# Fitting a nanobody to a DUF1937 family protein

A methionine sits beside a proline in a surface loop of the target, a DUF1937 family protein from Rhodovastum atsumiense. Its flexible, nonpolar side chain lies near a helix bearing glutamate and arginines, so the site offers a binder both hydrophobic and charged surfaces. All structures and binding outcomes here come from computer prediction, not measurement.

Target sequence: MGRGGTGRVSYWYICSPYTRYPMGREAAFRMACRVTAALIRCGVPVLSPICHSHPIAEHGDIDPTDVELWLRADAPLMASARGLIVVKAPGWRQSVGIAAEIADFTQAGKPIVFMSVREPLVIPREVLP

Starting nanobody: EVQLLESGGGLVQPGGSLRLSCAASGRTSSLYFQGWFRQAPGKGREFVATIFISDNAKYYGDSVKGRFTISRDNSKNTAYLQMNSLRAEDTAVYYCAADNPDYDDDSDDDDNFYWGQGTQVTVSS

A model of the two together, with the target as the first chain:
Amino acid sequence: MGRGGTGRVSYWYICSPYTRYPMGREAAFRMACRVTAALIRCGVPVLSPICHSHPIAEHGDIDPTDVELWLRADAPLMASARGLIVVKAPGWRQSVGIAAEIADFTQAGKPIVFMSVREPLVIPREVLP
Amino acid sequence: EVQLLESGGGLVQPGGSLRLSCAASGRTSSLYFQGWFRQAPGKGREFVATIFISDNAKYYGDSVKGRFTISRDNSKNTAYLQMNSLRAEDTAVYYCAADNPDYDDDSDDDDNFYWGQGTQVTVSS
Repeated sequence: MGRGGTGRVSYWYICSPYTRYPMGREAAFRMACRVTAALIRCGVPVLSPICHSHPIAEHGDIDPTDVELWLRADAPLMASARGLIVVKAPGWRQSVGIAAEIADFTQAGKPIVFMSVREPLVIPREVLP
Repeated sequence: EVQLLESGGGLVQPGGSLRLSCAASGRTSSLYFQGWFRQAPGKGREFVATIFISDNAKYYGDSVKGRFTISRDNSKNTAYLQMNSLRAEDTAVYYCAADNPDYDDDSDDDDNFYWGQGTQVTVSS
């Protein structure tokens, strides 16, 4: 039995509203950062594509609303994730991006965990190391 | 809980100026931002401006950029909206908004932000 190139390091992929967040993309980015930071402080390996993509779009001359480009760029990051954390911030039910991510992780048979934005933030037990 | 109280609305001629105030009271230490939305008759609510409390970063809707300025007096927990070069299309009820740290999507989403009661701005010759 080989030890193959199995990825022992796993992280949770975090999705939250961006375009549909009522207070605009900068507020969405800052909220994603607050939630991601809370997870990091608890030792949860995490990746937020919003924390990643927002400054890249702003400073890297990429259209933040080019859904197809971002889906292609994010696809390998999603494929490497152990599961999905859905942040239930305002606008999350109407987000096309979140719906697509839920479908992808469902088809992959990976866990999907929902997280409230009510403060103080409570980290779901399912994602704690 | 946070309460928001707007003031400063009124009637003004095109090209004129108004300054709106939004005083926040209650559990204000939990607020992340204050901002303004507006709603004209028969239209949806439109984003106007946001100010972030931690770093005073300011963001504006495209229709008001360059004409409106948001600011905040941190000691009074009060946001201000200076509206210059007013136009007829700026006529609306202006609502102060703030983040609601108690928001939870377990039921209908009626309380996703704190809202003031609104102040009328009318731009008319």

Residues are numbered sequentially along each chain, without an antibody numbering scheme. The methionine is target M23, initially surrounded by binder F33, F37, A97 and F113. The nanobody's CDR2 loop faces the helix, while CDR3 reaches the loops around target P90 and E119. Every mutation is in the binder. Each design is built from the best design so far and replaces it only by ranking higher.

## The helix and its neighboring loops

The first design is Y32K + F52Y. Binder Y32 rests against target R34, and F52 covers target E26, A27 and R30. Predicted affinity is far lower, and the model finds no reliable binding arrangement. Lysine may be repelled by the arginine, or the added hydroxyl may fit poorly against the helix.

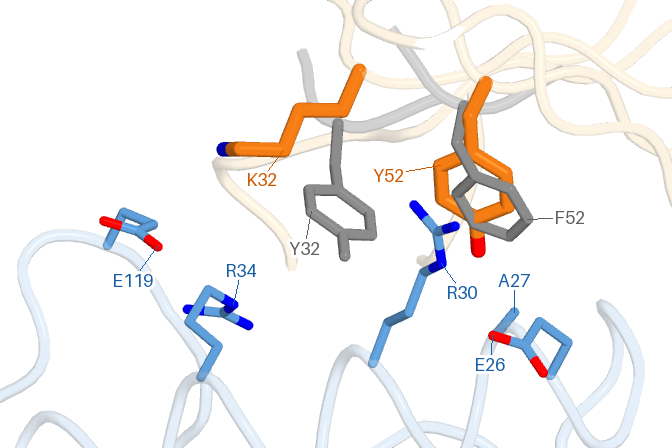
F52Y and Y32K near target E26, A27, R30 and R34, with old side chains gray, new ones orange and target residues blue. Throughout, dashed lines are the polar contacts of just the one model drawn; the discussion ignores those that don't recur across predictions.

D55G + F113Y alters an aspartate that forms a salt bridge with target R30 and a phenylalanine touching target P22, M23 and P90. The design ranks much lower, with its placement uncertain. Glycine cannot pair with arginine, and tyrosine brings a polar group to a nonpolar patch; either could be responsible.

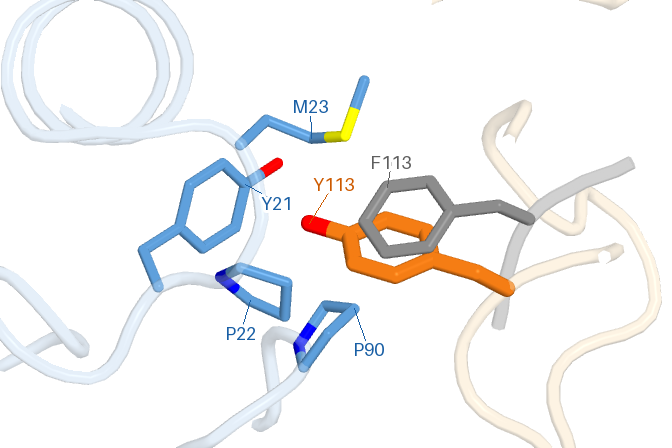
F113Y beside target P22, M23 and P90.

A57W + D105W + D106W changes peripheral residues. Binder A57 grazes target R30, both aspartates brush target K88, and D105 also lightly meets target W92 and R93. This design underperforms badly in silico and lacks a dependable pose. The tryptophans may be too bulky, and they remove negative charge near basic residues.

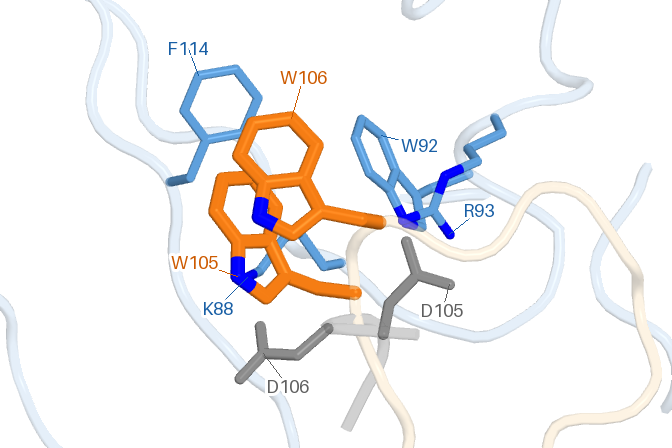
D105W and D106W near target K88, W92 and R93.

In T50V + Y59R, the original threonine only just reaches target M23, while the tyrosine lies against target E26 and hydrogen-bonds to it. The modelled interaction gets stronger, and both mutations are carried forward. Binder V50 now packs against M23, as does framework F47, although F113 loses that contact. Binder R59 forms salt bridges with target E26 and E58. Swapping threonine's hydroxyl for a methyl plausibly suits the methionine, and arginine complements the glutamates, but their contributions cannot be separated.

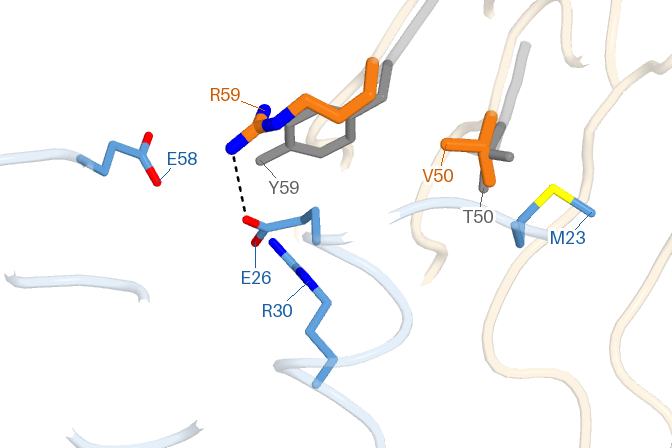
Y59R and T50V with target M23, E26 and E58.

## CDR1, CDR2 and the charged side chains

In the best design so far, binder Y32 touches target R34 and E119, hydrogen-bonding to the latter, and F52 still covers the helix. Y32E + F52Y replaces both. The design ranks far lower and yields no trustworthy pose. Glutamate could attract R34 but repel E119, though F52Y, shared with the first design, could also explain the loss.

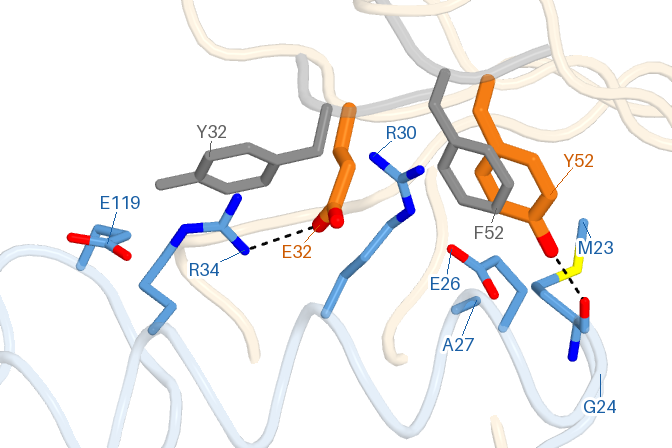
F52Y and Y32E near target E26, A27, R30, R34 and E119.

Y32V + S54Y + D55N changes the same tyrosine, a serine that skims target R30, and the aspartate paired with that arginine. Predicted affinity drops steeply, leaving the binding geometry unresolved. Valine lacks tyrosine's reach and hydroxyl, while asparagine keeps aspartate's shape without its charge. The larger residue at 54 may add crowding.

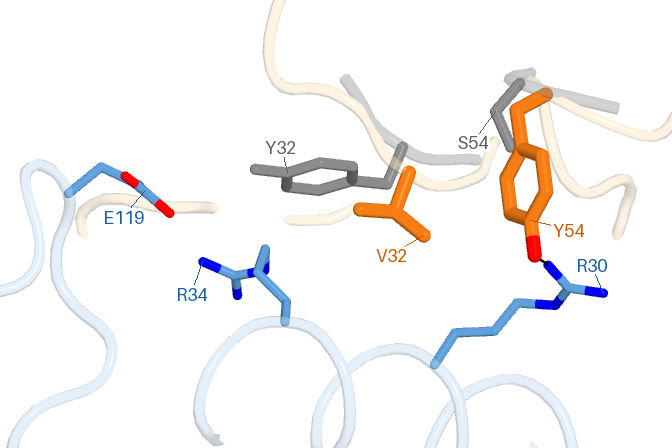
Y32V and S54Y near target R30, R34 and E119.

Y32S + Y103W + D105E again removes the tyrosine at target R34 and E119. It also changes binder Y103, which lies on target A89, P90 and V117, and D105, now salt-bridged to target K88. The design ranks much lower. Binder S32 makes no lasting contact, and W103 trades V117 for K88. Binder E105 keeps the salt bridge, touches target S116 and gains a backbone hydrogen bond with target R93. These gains, and smaller rearrangements elsewhere, apparently fail to offset the lost contacts.

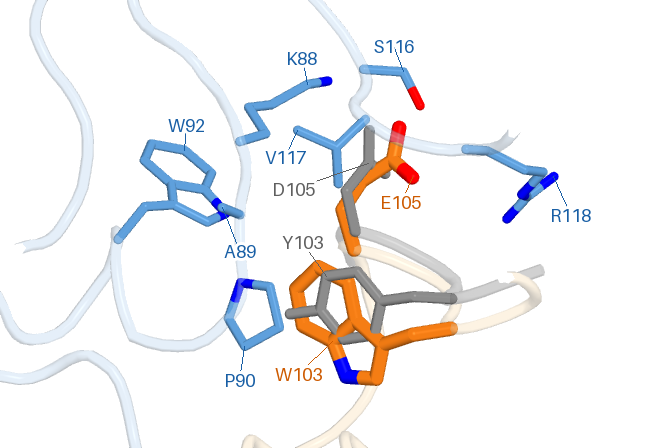
D105E and Y103W among target K88, A89, P90, S116 and V117.

F33L + D55E + F113V affects the phenylalanines on target M23 and P22, respectively, and the aspartate at target R30. The modelled interaction gets far weaker, with no well-defined complex. Smaller side chains may leave gaps around the loop, and glutamate, despite keeping the charge, may place it differently.

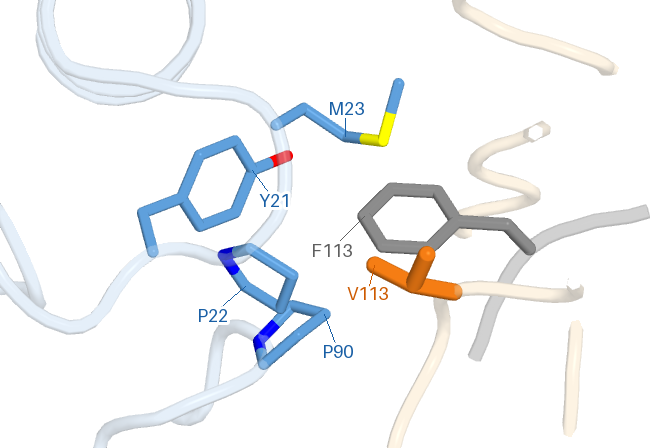
F113V beside target P22, M23 and P90.

Y32E + F52Y + I53W revisits the aromatic residues at target E119 and the helix, and adds a mutation at an isoleucine with no consistent target contact. It underperforms by a wide margin, and its position on the target is uncertain. Tryptophan at 53 evidently does not rescue the other mutations.

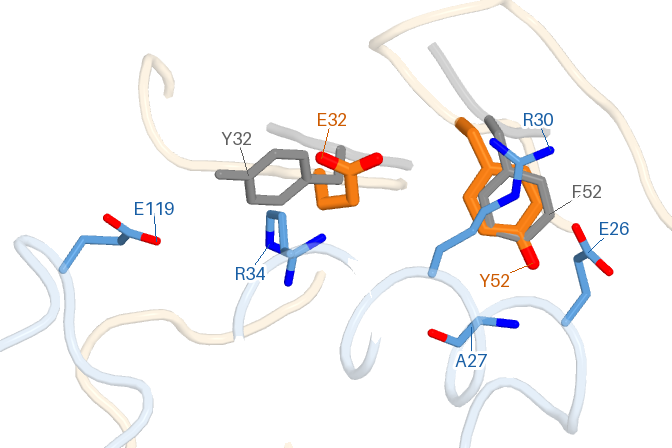
F52Y and Y32E facing target A27, R30, R34 and E119.

Y32S + D55Y + P101T combines changes at the same tyrosine and aspartate with one at a proline that touches target E119 and shares a backbone-to-backbone hydrogen bond with it. Predicted affinity is much lower, without a credible pose. Besides the loss of the ring at 32 and the charge at 55, removing proline may loosen CDR3.

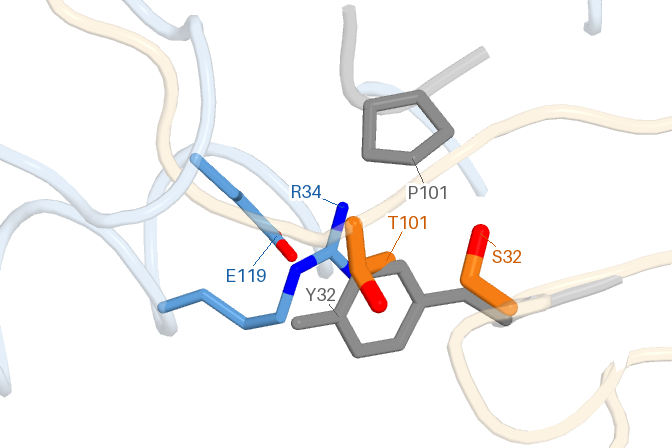
Y32S and P101T near target R34 and E119, with the variant overlaid on the earlier pose.

F33W + F52D replaces the rings lying on target M23 and on target E26, A27 and R30. The design falls far lower in rank and cannot be placed reliably. Tryptophan may crowd the methionine, while aspartate gives up a broad nonpolar surface and brings negative charge near E26.

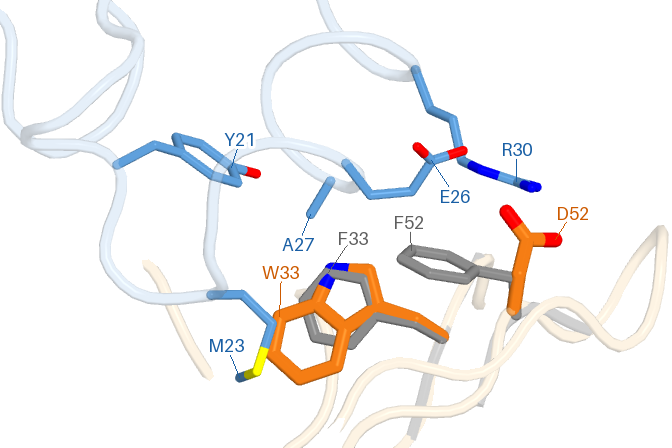
F52D and F33W near target M23, E26, A27 and R30, with the variant overlaid on the earlier pose.

## CDR3 and the span from helix to prolines

F52W + P101Q + N112Y changes the ring on the helix, the proline at target E119 and an asparagine against target P90. The modelled interaction weakens greatly, and no convincing arrangement emerges. Position 52 may need a particular shape as well as an aromatic ring, although either CDR3 mutation could be the cause.

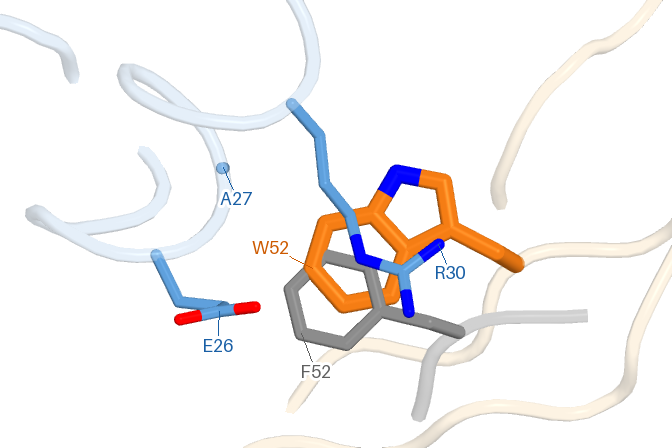
F52W against target E26, A27 and R30.

R59Y + D99H + D105Y removes binder R59's salt bridges with target E26 and E58, and D105's with target K88. Binder D99 has no persistent contact. This design outperforms the best design so far in silico, and all its mutations are kept.

The nanobody shifts position. Restored Y59 lies across target E26, A27 and R30, H99 meets target P90, and Y105 makes no stable contact. Binder Y32 leaves target R34 for V117 and loses its hydrogen bond to target E119, while binder S54 gains hydrogen bonds to R34 and E119. Framework F37 leaves target M23. Better overall fit may outweigh the lost salt bridges. Since both residues at 59 appear in gains, their value may depend on the pose.

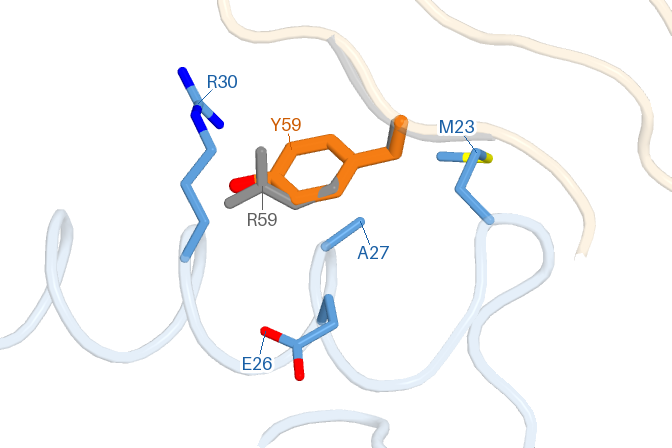
R59Y beside target E26, A27 and R30, with the old binder overlaid on the new pose.

In this pose, binder D55 forms salt bridges with target R30 and R34, and P101 rests on target V117 and R118. D55F + P101I replaces both. Predicted affinity falls sharply, with no secure placement. Phenylalanine cannot balance the arginines' charge, and isoleucine lacks proline's backbone constraint.

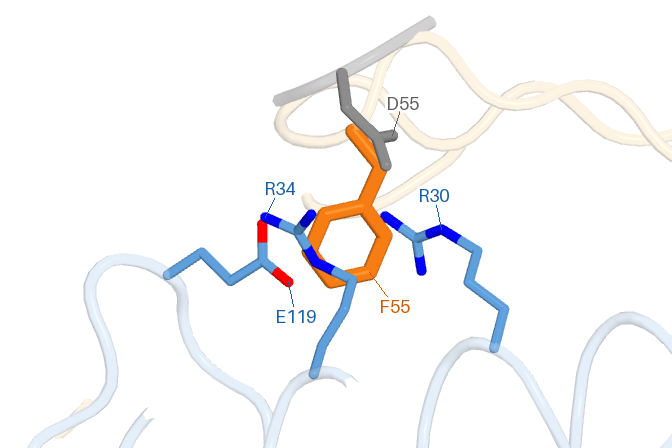
D55F near target R30, R34 and E119, with the variant overlaid on the earlier pose.

P101Y + D111S + F113V changes that proline, an aspartate at the edge of target P90, and the ring touching target P22 and P90. The design ranks far lower, and its pose is doubtful. Tyrosine may reshape CDR3, while valine may be too short to span the target prolines.

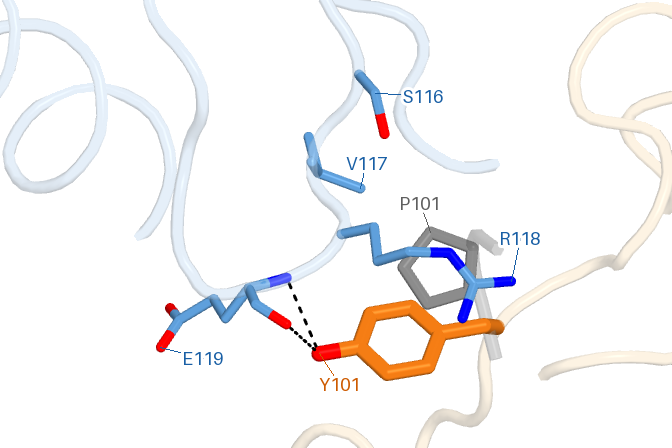
P101Y near target V117, R118 and E119.

Y32H + V50F + H99N alters residues packed against target V117 and E119, target M23, and target P90, respectively. It underperforms severely in silico, giving no dependable complex. Phenylalanine may overfill the space beside M23, and the other replacements offer less packing surface.

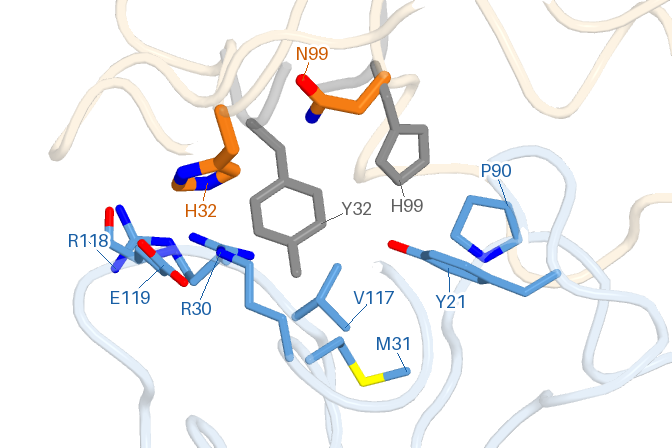
Y32H and H99N near target P90, V117 and E119, with the variant overlaid on the earlier pose.

H99Y + D102T + F113W changes the histidine on target P90, an aspartate salt-bridged to target R118, and the phenylalanine on target P22 and P90. Predicted affinity is higher, making this the best design so far. Binder Y99 and W113 keep the proline contacts with larger rings, and T102 trades the salt bridge for a backbone hydrogen bond with target S116. Binder F47 gains target P22, while P101 adds a backbone hydrogen bond with R118 and Y103 packs against that arginine. Aromatic faces often stack well on proline, which may contribute, though no mutation is tested alone.

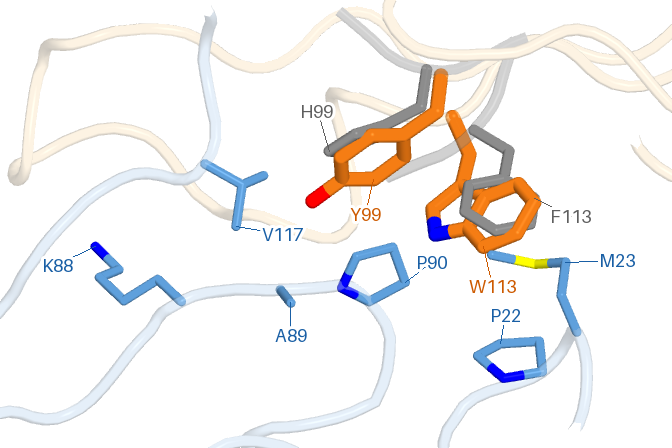
F113W and H99Y around target P22 and P90.

F52L + D55F + Y99F changes the ring on target A27 and R30, the aspartate paired with target R30 and R34, and the tyrosine on target P90. The modelled interaction gets much weaker, and the pose becomes unreliable. Losing the flat ring and negative charge at the helix is a likelier explanation than losing tyrosine's hydroxyl.

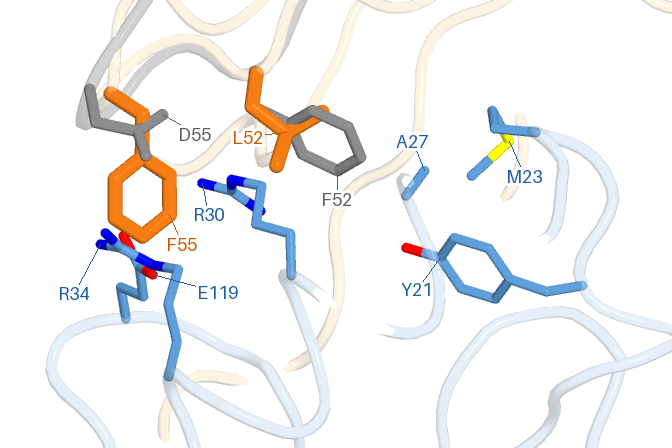
D55F and F52L near target A27, R30 and R34, with the variant overlaid on the earlier pose.

## The whole interface

The best design overall differs from the start by T50V + D99Y + D102T + D105Y + F113W. It ranks far higher than the starting nanobody, and its interface is confidently predicted.

Final sequence: EVQLLESGGGLVQPGGSLRLSCAASGRTSSLYFQGWFRQAPGKGREFVAVIFISDNAKYYGDSVKGRFTISRDNSKNTAYLQMNSLRAEDTAVYYCAAYNPTYDYDSDDDDNWYWGQGTQVTVSS

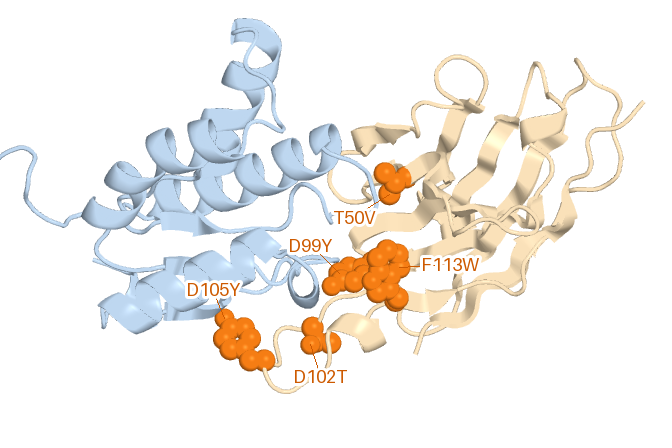
The final complex, with the target pale blue, the binder pale orange and side chains that differ from the start as orange spheres.

## What this target wants

The predictions favor nonpolar cover for target M23, supplied by binder F33, F47 and compact V50. They favor aromatic rings on target P22 and P90, notably binder Y99 and W113, assisted by F33, F37 and F47.

At the helix, the favored arrangement places binder F52 and Y59 over target A27 and R30, with D55 pairing with R30 and R34. Binder S54 supplies hydrogen bonds to target R34 and E119, while Y32 and P101 pack around target V117. Farther along CDR3, binder Y103 covers target R118 and V122, Y105 now lies along target F114 to S116, and D108 pairs with target R93.

The predictions argue against replacing binder Y32, F33, F52, D55 or P101, or shrinking position 113. Every design with such a mutation ranks far lower, though always alongside other mutations, so individual effects remain inferred. Salt bridges to target E58, K88 and R118 appear expendable. The models favor keeping the aspartate at the helix's arginines and fitting nonpolar side chains closely around the methionine and prolines.